# Nanobody design against 4-oxalocrotonate tautomerase

Target, bacterial 4-oxalocrotonate tautomerase: MPHIVVHLSGQPDAALTRKTVDTVAELTQSVLGKQLPVIAVTVQYIAADAWFIGGQSLAALGKSAFHLDISITDETNTKAEKARYLREVHAAMARLRPDLHEVSYIHVIDARGAAYGYGGKTQEYRHQQAGV

Starting nanobody, numbered sequentially along the chain: QVQLQESGGGLVQAGGSLRLSCAASGSSFKLIYTDWDRQAPGKQRELVATIFGFGSLLYADSVKGRFTISRDNAKNTVYLQMNSLKPEDTAVYYCNALVFSEERGSQEYWGQGTQVTVSS

Structure prediction before any mutation:
């Protein structure tokens, strides 16, 4: 049941936002096997002169970047699936933004089921409710 | 491999309609999104509409209310219904898609384009 935060460099751009959200949601479903109705994505923009890689701003480098944090319930994805997710998301973002800096991070966060959830219920509760 | 083939272009009078098709063929794949772009002579290519694998839609402001993008999953075909056509809509229309497959991962594919000409 993923919670996803995406930071994009630059100024807000509605077309880029929609393509990013739908691309990330599709890859989260296709690569990690998550269910679309509970995939939550937020997008924030950070100005290129406020984002630094190697001590230089993206504005100075002439590059774009992204940062993606995804929280998933622990023990629900393998490391091979996570590695593929990193590759597929980075490749898709590079197509959306040709000047993408390779130092764009994806953090897959394995959350304890008893300490993570939505709708006021833990993932551990939902696991037990499904009879497992 | 995935291949995209456009069809449905042609000559039409202003106020008329055309329906473009973008047929996707190949082995086991999912469409992440499909764009219709257009390029008029001497102008930059511009995005016209997008349909996503989950059904979200996006339209350029210049075509909102006149164009409708849709998909037939059984045929792996994306359509662009163009109504109330104007001479300014004259362009070569291209489909392109971001595609996911287990074998190749995410890959981008393009069609060859189809001419739309709107006479005044």
């Amino acid at each position: 049941m993923p919670h996803i935060v995406v930071h994009l460099s630059g100024q807000p751009d509605a077309a880029l936002t929609r393509k990013t959200v739908d691309t990330v949601a599709e890859l989260t479903q296709s690569v990690l096997g998550k269910q679309l109705p509970v995939i939550a994505v937020t997008v924030q923009y950070i100005a290129a002169d406020a984002w630094f890689i190697g001590g230089q701003s993206l504005a100075a480098l002439g590059k774009s970047a992204f940062h993606l944090d995804i929280s998933i319930t622990d023990e629900t994805n393998t490391k091979a699936e996570k590695a593929r997710y990193l590759r597929e998301v980075h490749a898709a973002m590079a197509r959306l933004r040709p000047d993408l800096h390779e130092v764009s991070y994806i953090h897959v966060i394995d959350a304890r089921g008893a300490a993570y959830g939505y709708g006021g219920k833990t993932q551990e509760y939902r696991h037990q409710q499904a009879g497992v | 491999q995935v291949q995209l083939q456009e069809s449905g272009g042609g000559l039409v009078q202003a106020g008329g309609s055309l329906r473009l098709s973008c047929a996707a063929s190949g082995s086991s794949f999912k469409l992440i999104y499909t764009d219709w772009d257009r390029q008029a002579p001497g102008k930059q290519r511009e995005l016209v509409a997008t349909i996503f694998g989950f059904g979200s839609l996006l339209y350029a402001d210049s075509v909102k209310g006149r164009f409708t993008i849709s998909r037939d999953n059984a045929k792996n075909t994306v359509y662009l219904q163009m109504n109330s056509l104007k001479p300014e809509d004259t362009a070569v229309y291209y489909c392109n898609a971001l595609v996911f497959s287990e074998e190749r991962g995410s890959q981008e594919y393009w069609g060859q384009g189809t001419q739309v000409t709107v006479s005044s």

All structures and binding effects described here were inferred by computation, not observed in experiments.

## CDR1 and CDR2 around target K19 and D22

The first variant combined K30L, Y33L and L57Y. In the binder, Y33 rested against target L96, K30 only grazed target E26, Q29 and S30, and L57 had no lasting contact. The predicted verdict was a loss relative to the starting design. The variant could not be placed reliably on the target. Removing the ring at 33 may have cost useful packing, but the three substitutions were not tested separately.

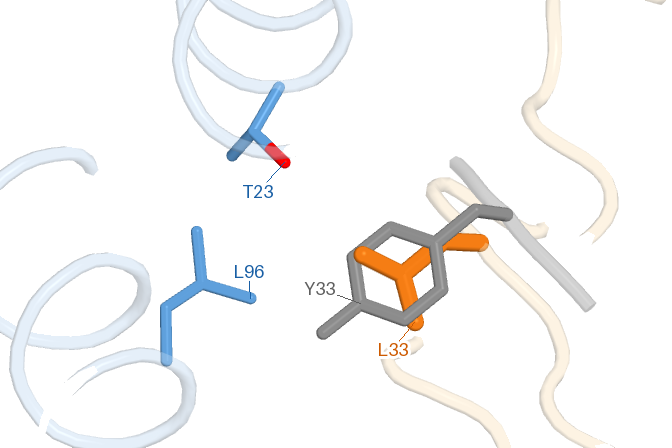
Y33L near target T23 and L96, with the old side chain in gray, the new one in orange and target residues in blue. The close-ups each come from a single predicted structure, whose polar contacts are dashed; the text goes by what most predictions agree on, which may be fewer bonds.

T34M, F54Y and S101G came next. Binder T34 made no consistent contact, F54 lay across target A25, E26, Q29 and L36, and the backbone of S101 hydrogen-bonded to target R84. This form was predicted to perform on a par with the running best, still the starting design, and was not kept. Y54 hydrogen-bonded to E26 and stayed against L36, G101 only brushed R84, and M34 remained out of contact. Binder K30 and S106 each gained an interaction, while binder E102 lost its salt bridge to R84, so gains and losses may have cancelled.

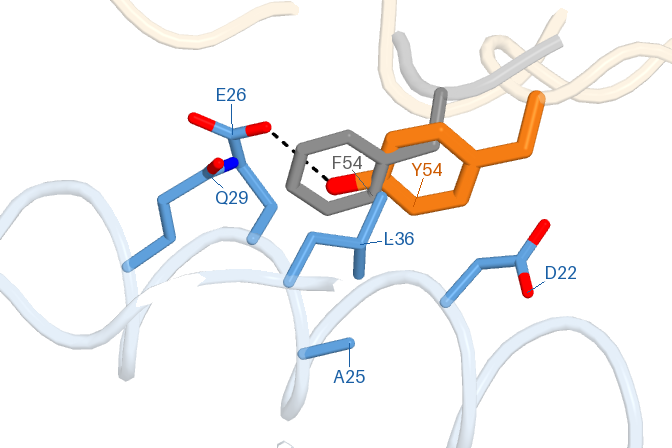
F54Y with target D22, A25, E26, Q29 and L36.

F52W enlarged a CDR2 ring that sat against target R18, K19 and D22. The predicted affinity came out behind the running best. No dependable bound arrangement emerged, so there were no new contacts to inspect. The indole may have been too bulky for the space beside these charged helix residues.

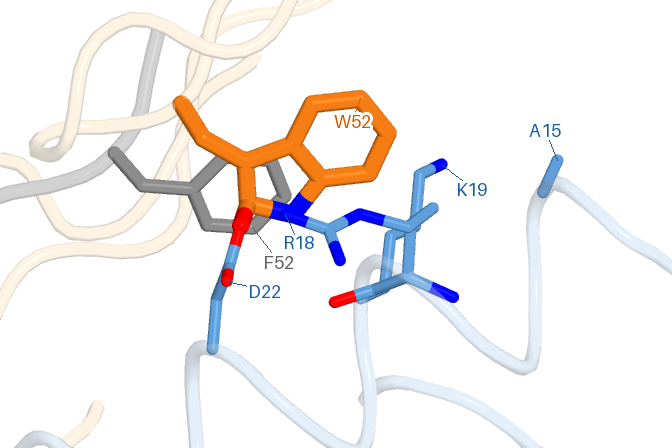
F52W with target A15, R18, K19 and D22.

F52V replaced the same ring, together with L98R at a CDR3 leucine lying just within reach of target T23, A92 and R95. The computed call was far worse, and the binding mode was again uncertain. Valine would give up the ring's surface without offering a polar group, and an arginine at 98 could be repelled by target R95. Either might have contributed.

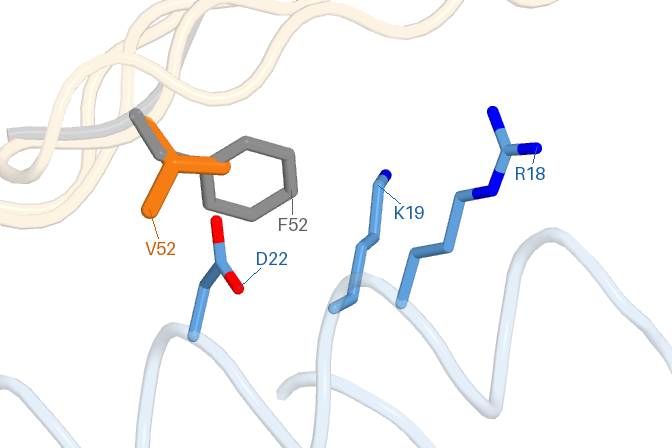
F52V, laid onto the earlier design's pose, with target R18, K19 and D22.

D35N changed the binder aspartate that formed a salt bridge with target K19. The result was a comparable predicted binder to the running best, and it was not adopted. N35 had no persistent contact with the target. The salt bridge apparently added little net benefit, perhaps because pairing two charges also means stripping water from them.

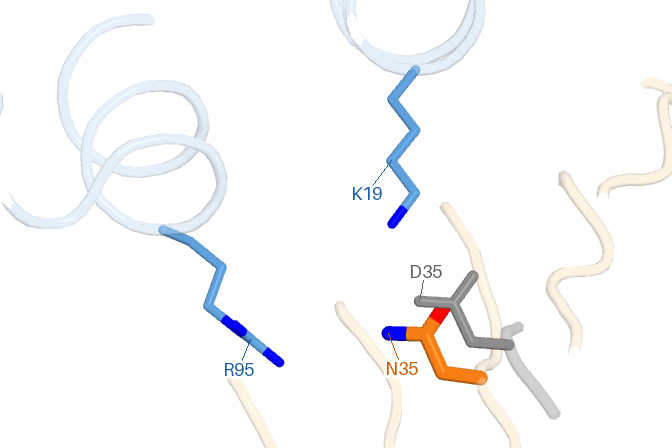
D35N with target K19 and R95.

Y33F and F52N were then paired, altering the binder tyrosine against target L96 and the phenylalanine against target R18, K19 and D22. The predicted verdict was a gain, and this variant became the running best. F33 kept L96 and also lay against K19, while N52 hydrogen-bonded to D22 and nestled against it. Binder F54 lost its contact with target E26. A small amide plausibly suits an exposed aspartate, and phenylalanine can cover the hydrocarbon stem of a lysine, though neither substitution could be credited alone.

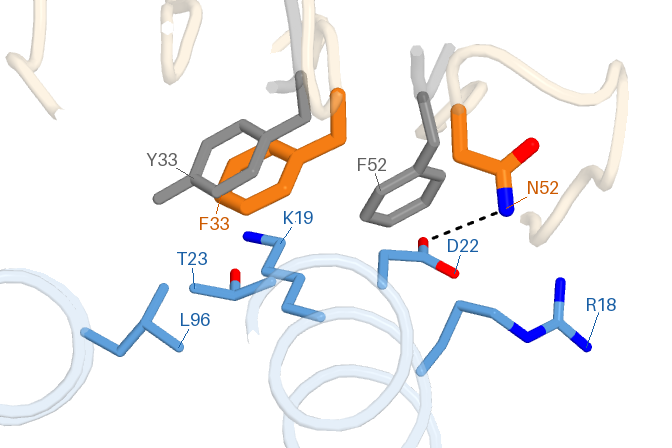
Y33F and F52N with target R18, K19, D22, T23 and L96.

## CDR3 and the contacts spanning the target helices

D35E and F100M altered the binder's salt bridge to target K19 and the CDR3 ring that covered target L27, S30 and V31. This form was predicted to perform far worse than the running best, with no reliable placement on the target. A flexible methionine may have been a poor substitute for the broad ring on this largely nonpolar patch. The longer glutamate might also have fitted badly, even though removing the charge at 35 had been tolerated.

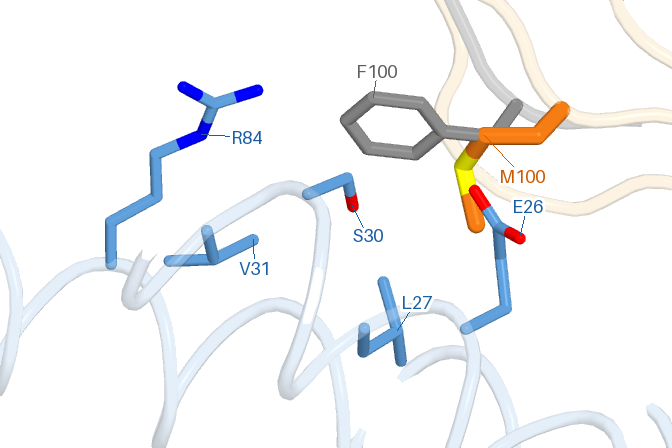
F100M with target E26, L27, S30, V31 and R84.

S106V replaced a binder serine whose backbone hydrogen-bonded to target E88 and R95, with a further hydrogen bond to R95. The predicted affinity came out ahead, and the substitution was carried forward. V106 kept the backbone bond to E88, gave up the bonds to R95 and settled against target L27 and A92. As this was a lone substitution, the gain belonged to it. Covering those two nonpolar residues was probably worth more than the polar contacts that were lost.

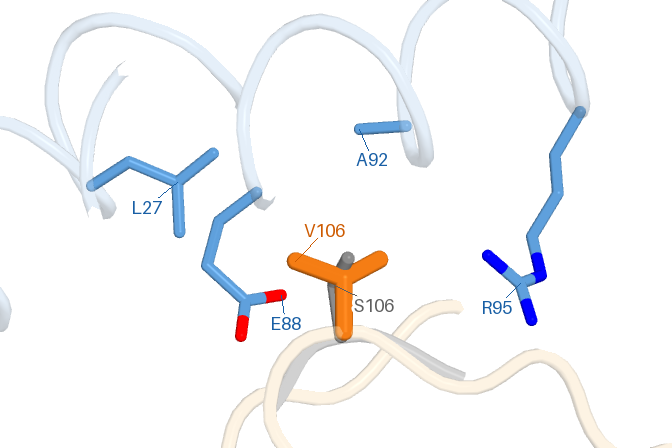
S106V with target L27, E88, A92 and R95.

I32G, S56K and V106P were made together. Binder I32 lay along target D22, T23 and E26, S56 touched target R18, and V106 held L27, A92 and the backbone bond to E88. The predicted call was far worse. The binder shifted, G32 and K56 made no lasting contact, and P106 sat against target E88, A91 and A92 without the hydrogen bond. Binder D35 and T50 now engaged R18, but F100 left target S30 and V31. Each substitution had a plausible cost: glycine removes a packing side chain, lysine brings positive charge toward R18, and proline lacks a backbone NH to donate.

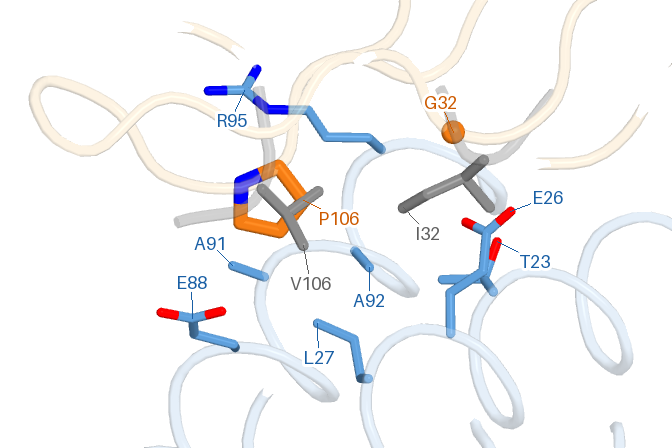
V106P and I32G with target T23, E26, L27, E88, A91, A92 and R95.

The next variant carried S56I, V99T and E108Q. Binder S56 touched target R18, V99 had no regular partner, and E108 lay at the margin of target R95. It was a stronger predicted binder than the running best, and all three substitutions were kept. I56 rested on R18, while T99 and Q108 were no more engaged than their predecessors. Binder L98 gained contact with R95, and L58 lost target A14. Isoleucine may cover the arginine's hydrocarbon stem better than serine, but the contacts did not single out a cause.

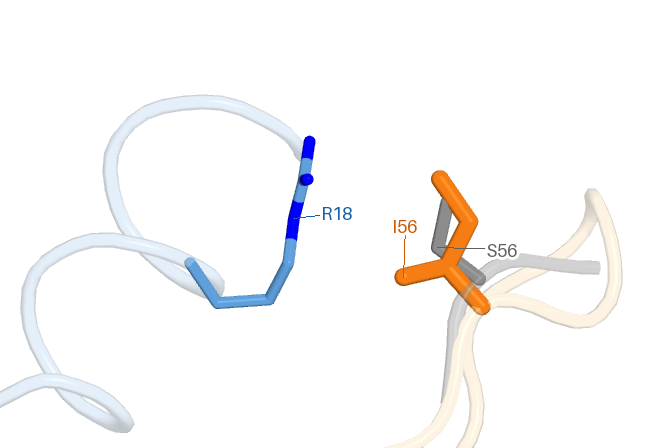
S56I with target R18.

E102L and V106Q changed two CDR3 residues. E102 held target R84 through a salt bridge and a backbone hydrogen bond, and V106 sat on target L27 and A92 with its backbone bonded to E88. The predicted verdict was a loss. L102 retained only the backbone bond. Q106 kept the bond to E88, lay against E88, A91 and A92 and hydrogen-bonded to R95, but it no longer reached L27. Binder L98 also lost R95. The pair seemed to mismatch both sites, putting a nonpolar group beside an arginine and a polar one where valine had helped.

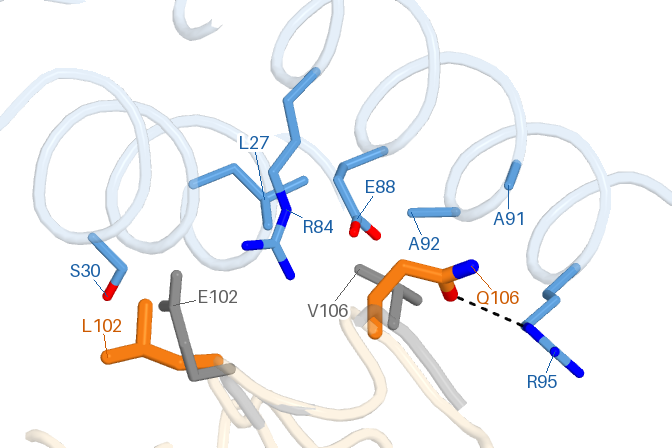
V106Q and E102L with target L27, S30, R84, E88, A91, A92 and R95.

## Polar contacts along the target helices

K30N, L57T and E102Q followed. Binder K30 by then leaned on target E26 and formed a salt bridge with it, L57 had no settled contact, and E102 had its salt bridge and backbone bond to target R84. This form was predicted to perform better than the running best and replaced it. N30 stayed against E26 and hydrogen-bonded to both E26 and target S30. Q102 kept the backbone bond to R84 and added hydrogen bonds to R84 and to the backbone of target S30, while T57 remained unengaged. Amides can both donate and accept hydrogen bonds, which may explain how two salt bridges were profitably exchanged, although the individual contributions were unresolved.

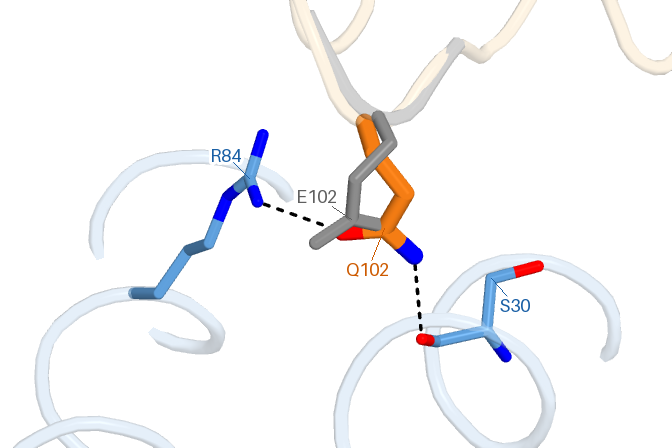
E102Q with target S30 and R84.

F33N, G105N and Q108D were combined next. Binder F33 lay against target K19 and L96, G105 skimmed target R84 and E88, and Q108 skimmed target R95. The predicted affinity came out behind the running best. N105 hydrogen-bonded to R84 and E88 and D108 formed a salt bridge with R95, but N33 only brushed K19 and D22. Among other adjustments, binder N30 loosened its hold and F100 lost target V31. The added polar contacts apparently did not make up for lost packing, with the ring at 33 a likely part of the cost.

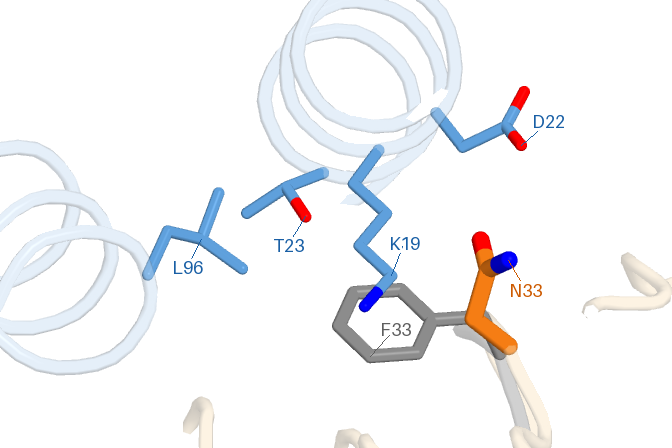
F33N with target K19, D22, T23 and L96.

D35Y, Q102T and G105V changed the binder's salt bridge to target K19, the glutamine linking target S30 and R84, and the glycine near R84 and E88. The computed call was far worse. The binder moved, with Y35 against target R18 and K19 and hydrogen-bonded to D22, and V105 against target L27 and E88. T102 fell out of contact, and binder N30 lost E26 and S30. The bulkier residues at 35 and 105 may have forced the shift, and threonine was probably too short to replace glutamine's links.

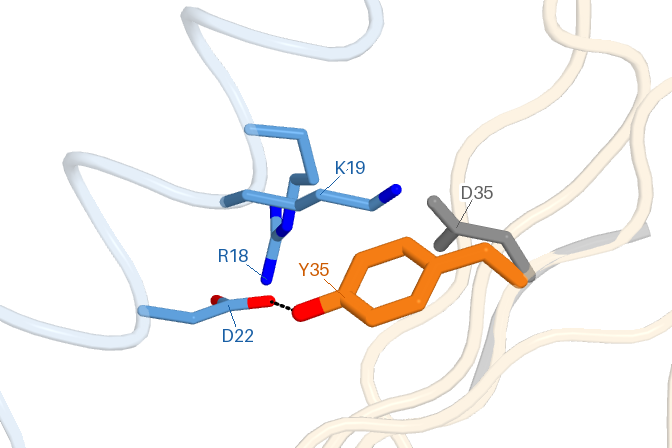
D35Y, with the old binder laid onto the new pose, beside target R18, K19 and D22.

N52R replaced the binder asparagine that touched and hydrogen-bonded to target D22. It gave a much weaker predicted binder than the running best. R52 did form a salt bridge with D22, but it also pressed against target R18, bringing two positive charges close together. Repulsion and added bulk probably outweighed the new ion pair. A charge chosen to match one target residue must also suit that residue's neighbors.

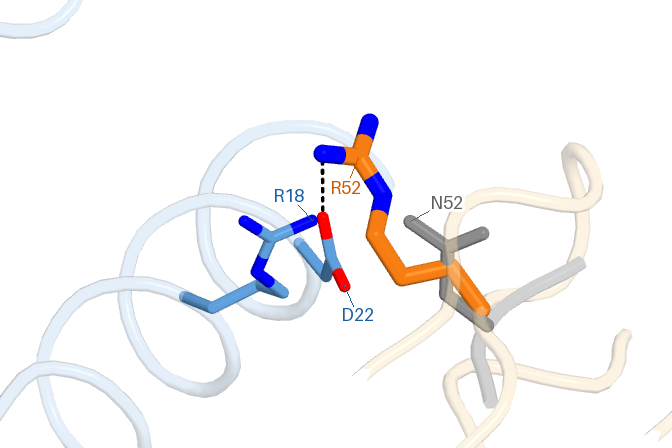
N52R with target R18 and D22.

## The rim of the interface

Q107G removed a CDR3 side chain that made only glancing contact with target R95. The predicted verdict was neutral, and the substitution was not kept. G107 remained at the edge of R95, binder Q108 moved against that arginine, and binder N30 lost its hydrogen bond to target S30. The glutamine at 107 seemed to contribute little.

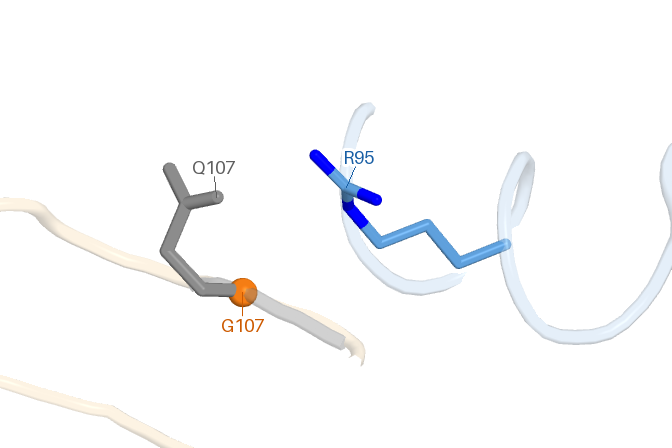
Q107G with target R95.

S28T altered a CDR1 serine with no sustained target contact. This form was predicted to perform on a par with the running best, which stayed unchanged. T28 did not engage the target either, so its extra methyl group presumably had nothing to act on.

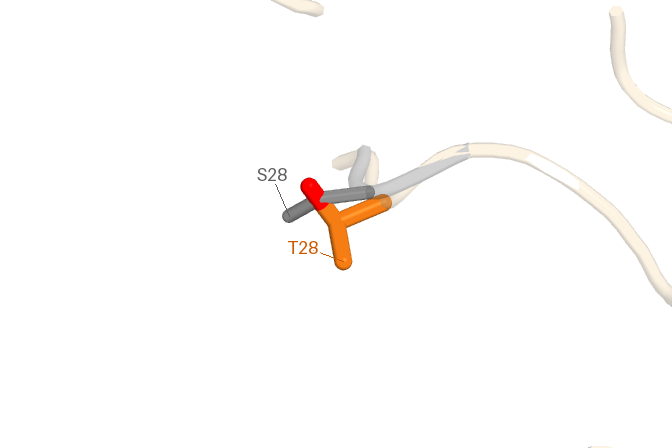
S28T, with no target residue close enough to be drawn.

R104F replaced a CDR3 arginine that also lacked a regular partner on the target. The predicted affinity came out even, and the substitution was not adopted. F104 stayed out of contact as well, which probably explained why so large a change in chemistry mattered so little.

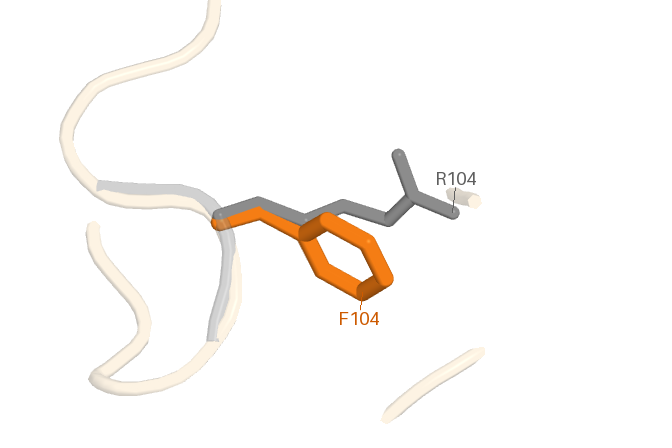
R104F, with no target residue near enough to be shown.

## The resulting complex

The best design overall carried K30N, Y33F, F52N, S56I, L57T, V99T, E102Q, S106V and E108Q. It was predicted to bind far better than the starting nanobody, and its interface was modelled with confidence.

Final sequence: QVQLQESGGGLVQAGGSLRLSCAASGSSFNLIFTDWDRQAPGKQRELVATINGFGITLYADSVKGRFTISRDNAKNTVYLQMNSLKPEDTAVYYCNALTFSQERGVQQYWGQGTQVTVSS

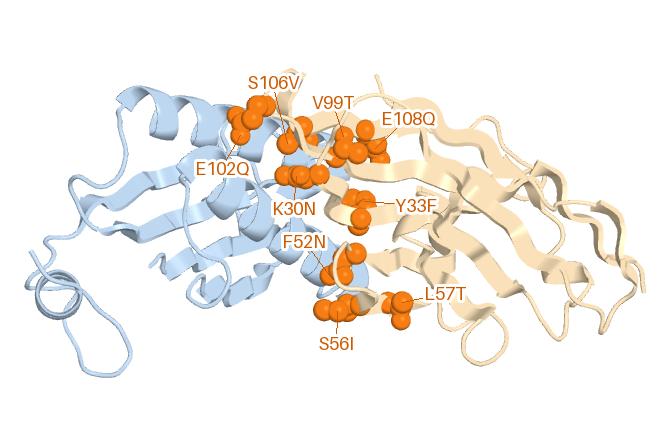
The whole final complex, with the target in pale blue, the binder in pale orange and side chains that differ from the start as orange spheres.

## What the target wants from a binder

The predictions favored nonpolar side chains across the target's two contacted helices. Binder F100 covered target L27, S30, V31 and E88, and V106 covered L27 and A92 while its backbone bonded to E88. F33 spanned target K19 and L96, and I32 lay along D22, T23 and E26. Around them, binder I56 and L58 rested on target R18, L98 on T23 and R95, and F54 on L36. Valine at 106 was the only gain isolated by a single substitution. Support for the others came from contacts and combined variants.

At the polar sites, the predictions favored neutral amides: binder N52 for target D22, N30 for target E26 and S30, and Q102 for target R84 and the S30 backbone. Salt bridges were not a dependable route to higher predicted affinity, and even the retained one between binder D35 and target K19 appeared dispensable. The substitutions tried at binder positions 28, 104 and 107 made little difference.

The predictions most directly disfavored tryptophan or arginine at binder position 52, beside target R18. With less certainty, because the substitutions came in groups, they argued against losing the rings at 33 and 100, glycine at 32, larger residues at 35, positive charges at 56 and 98, leucine or threonine at 102, and proline or glutamine at 106.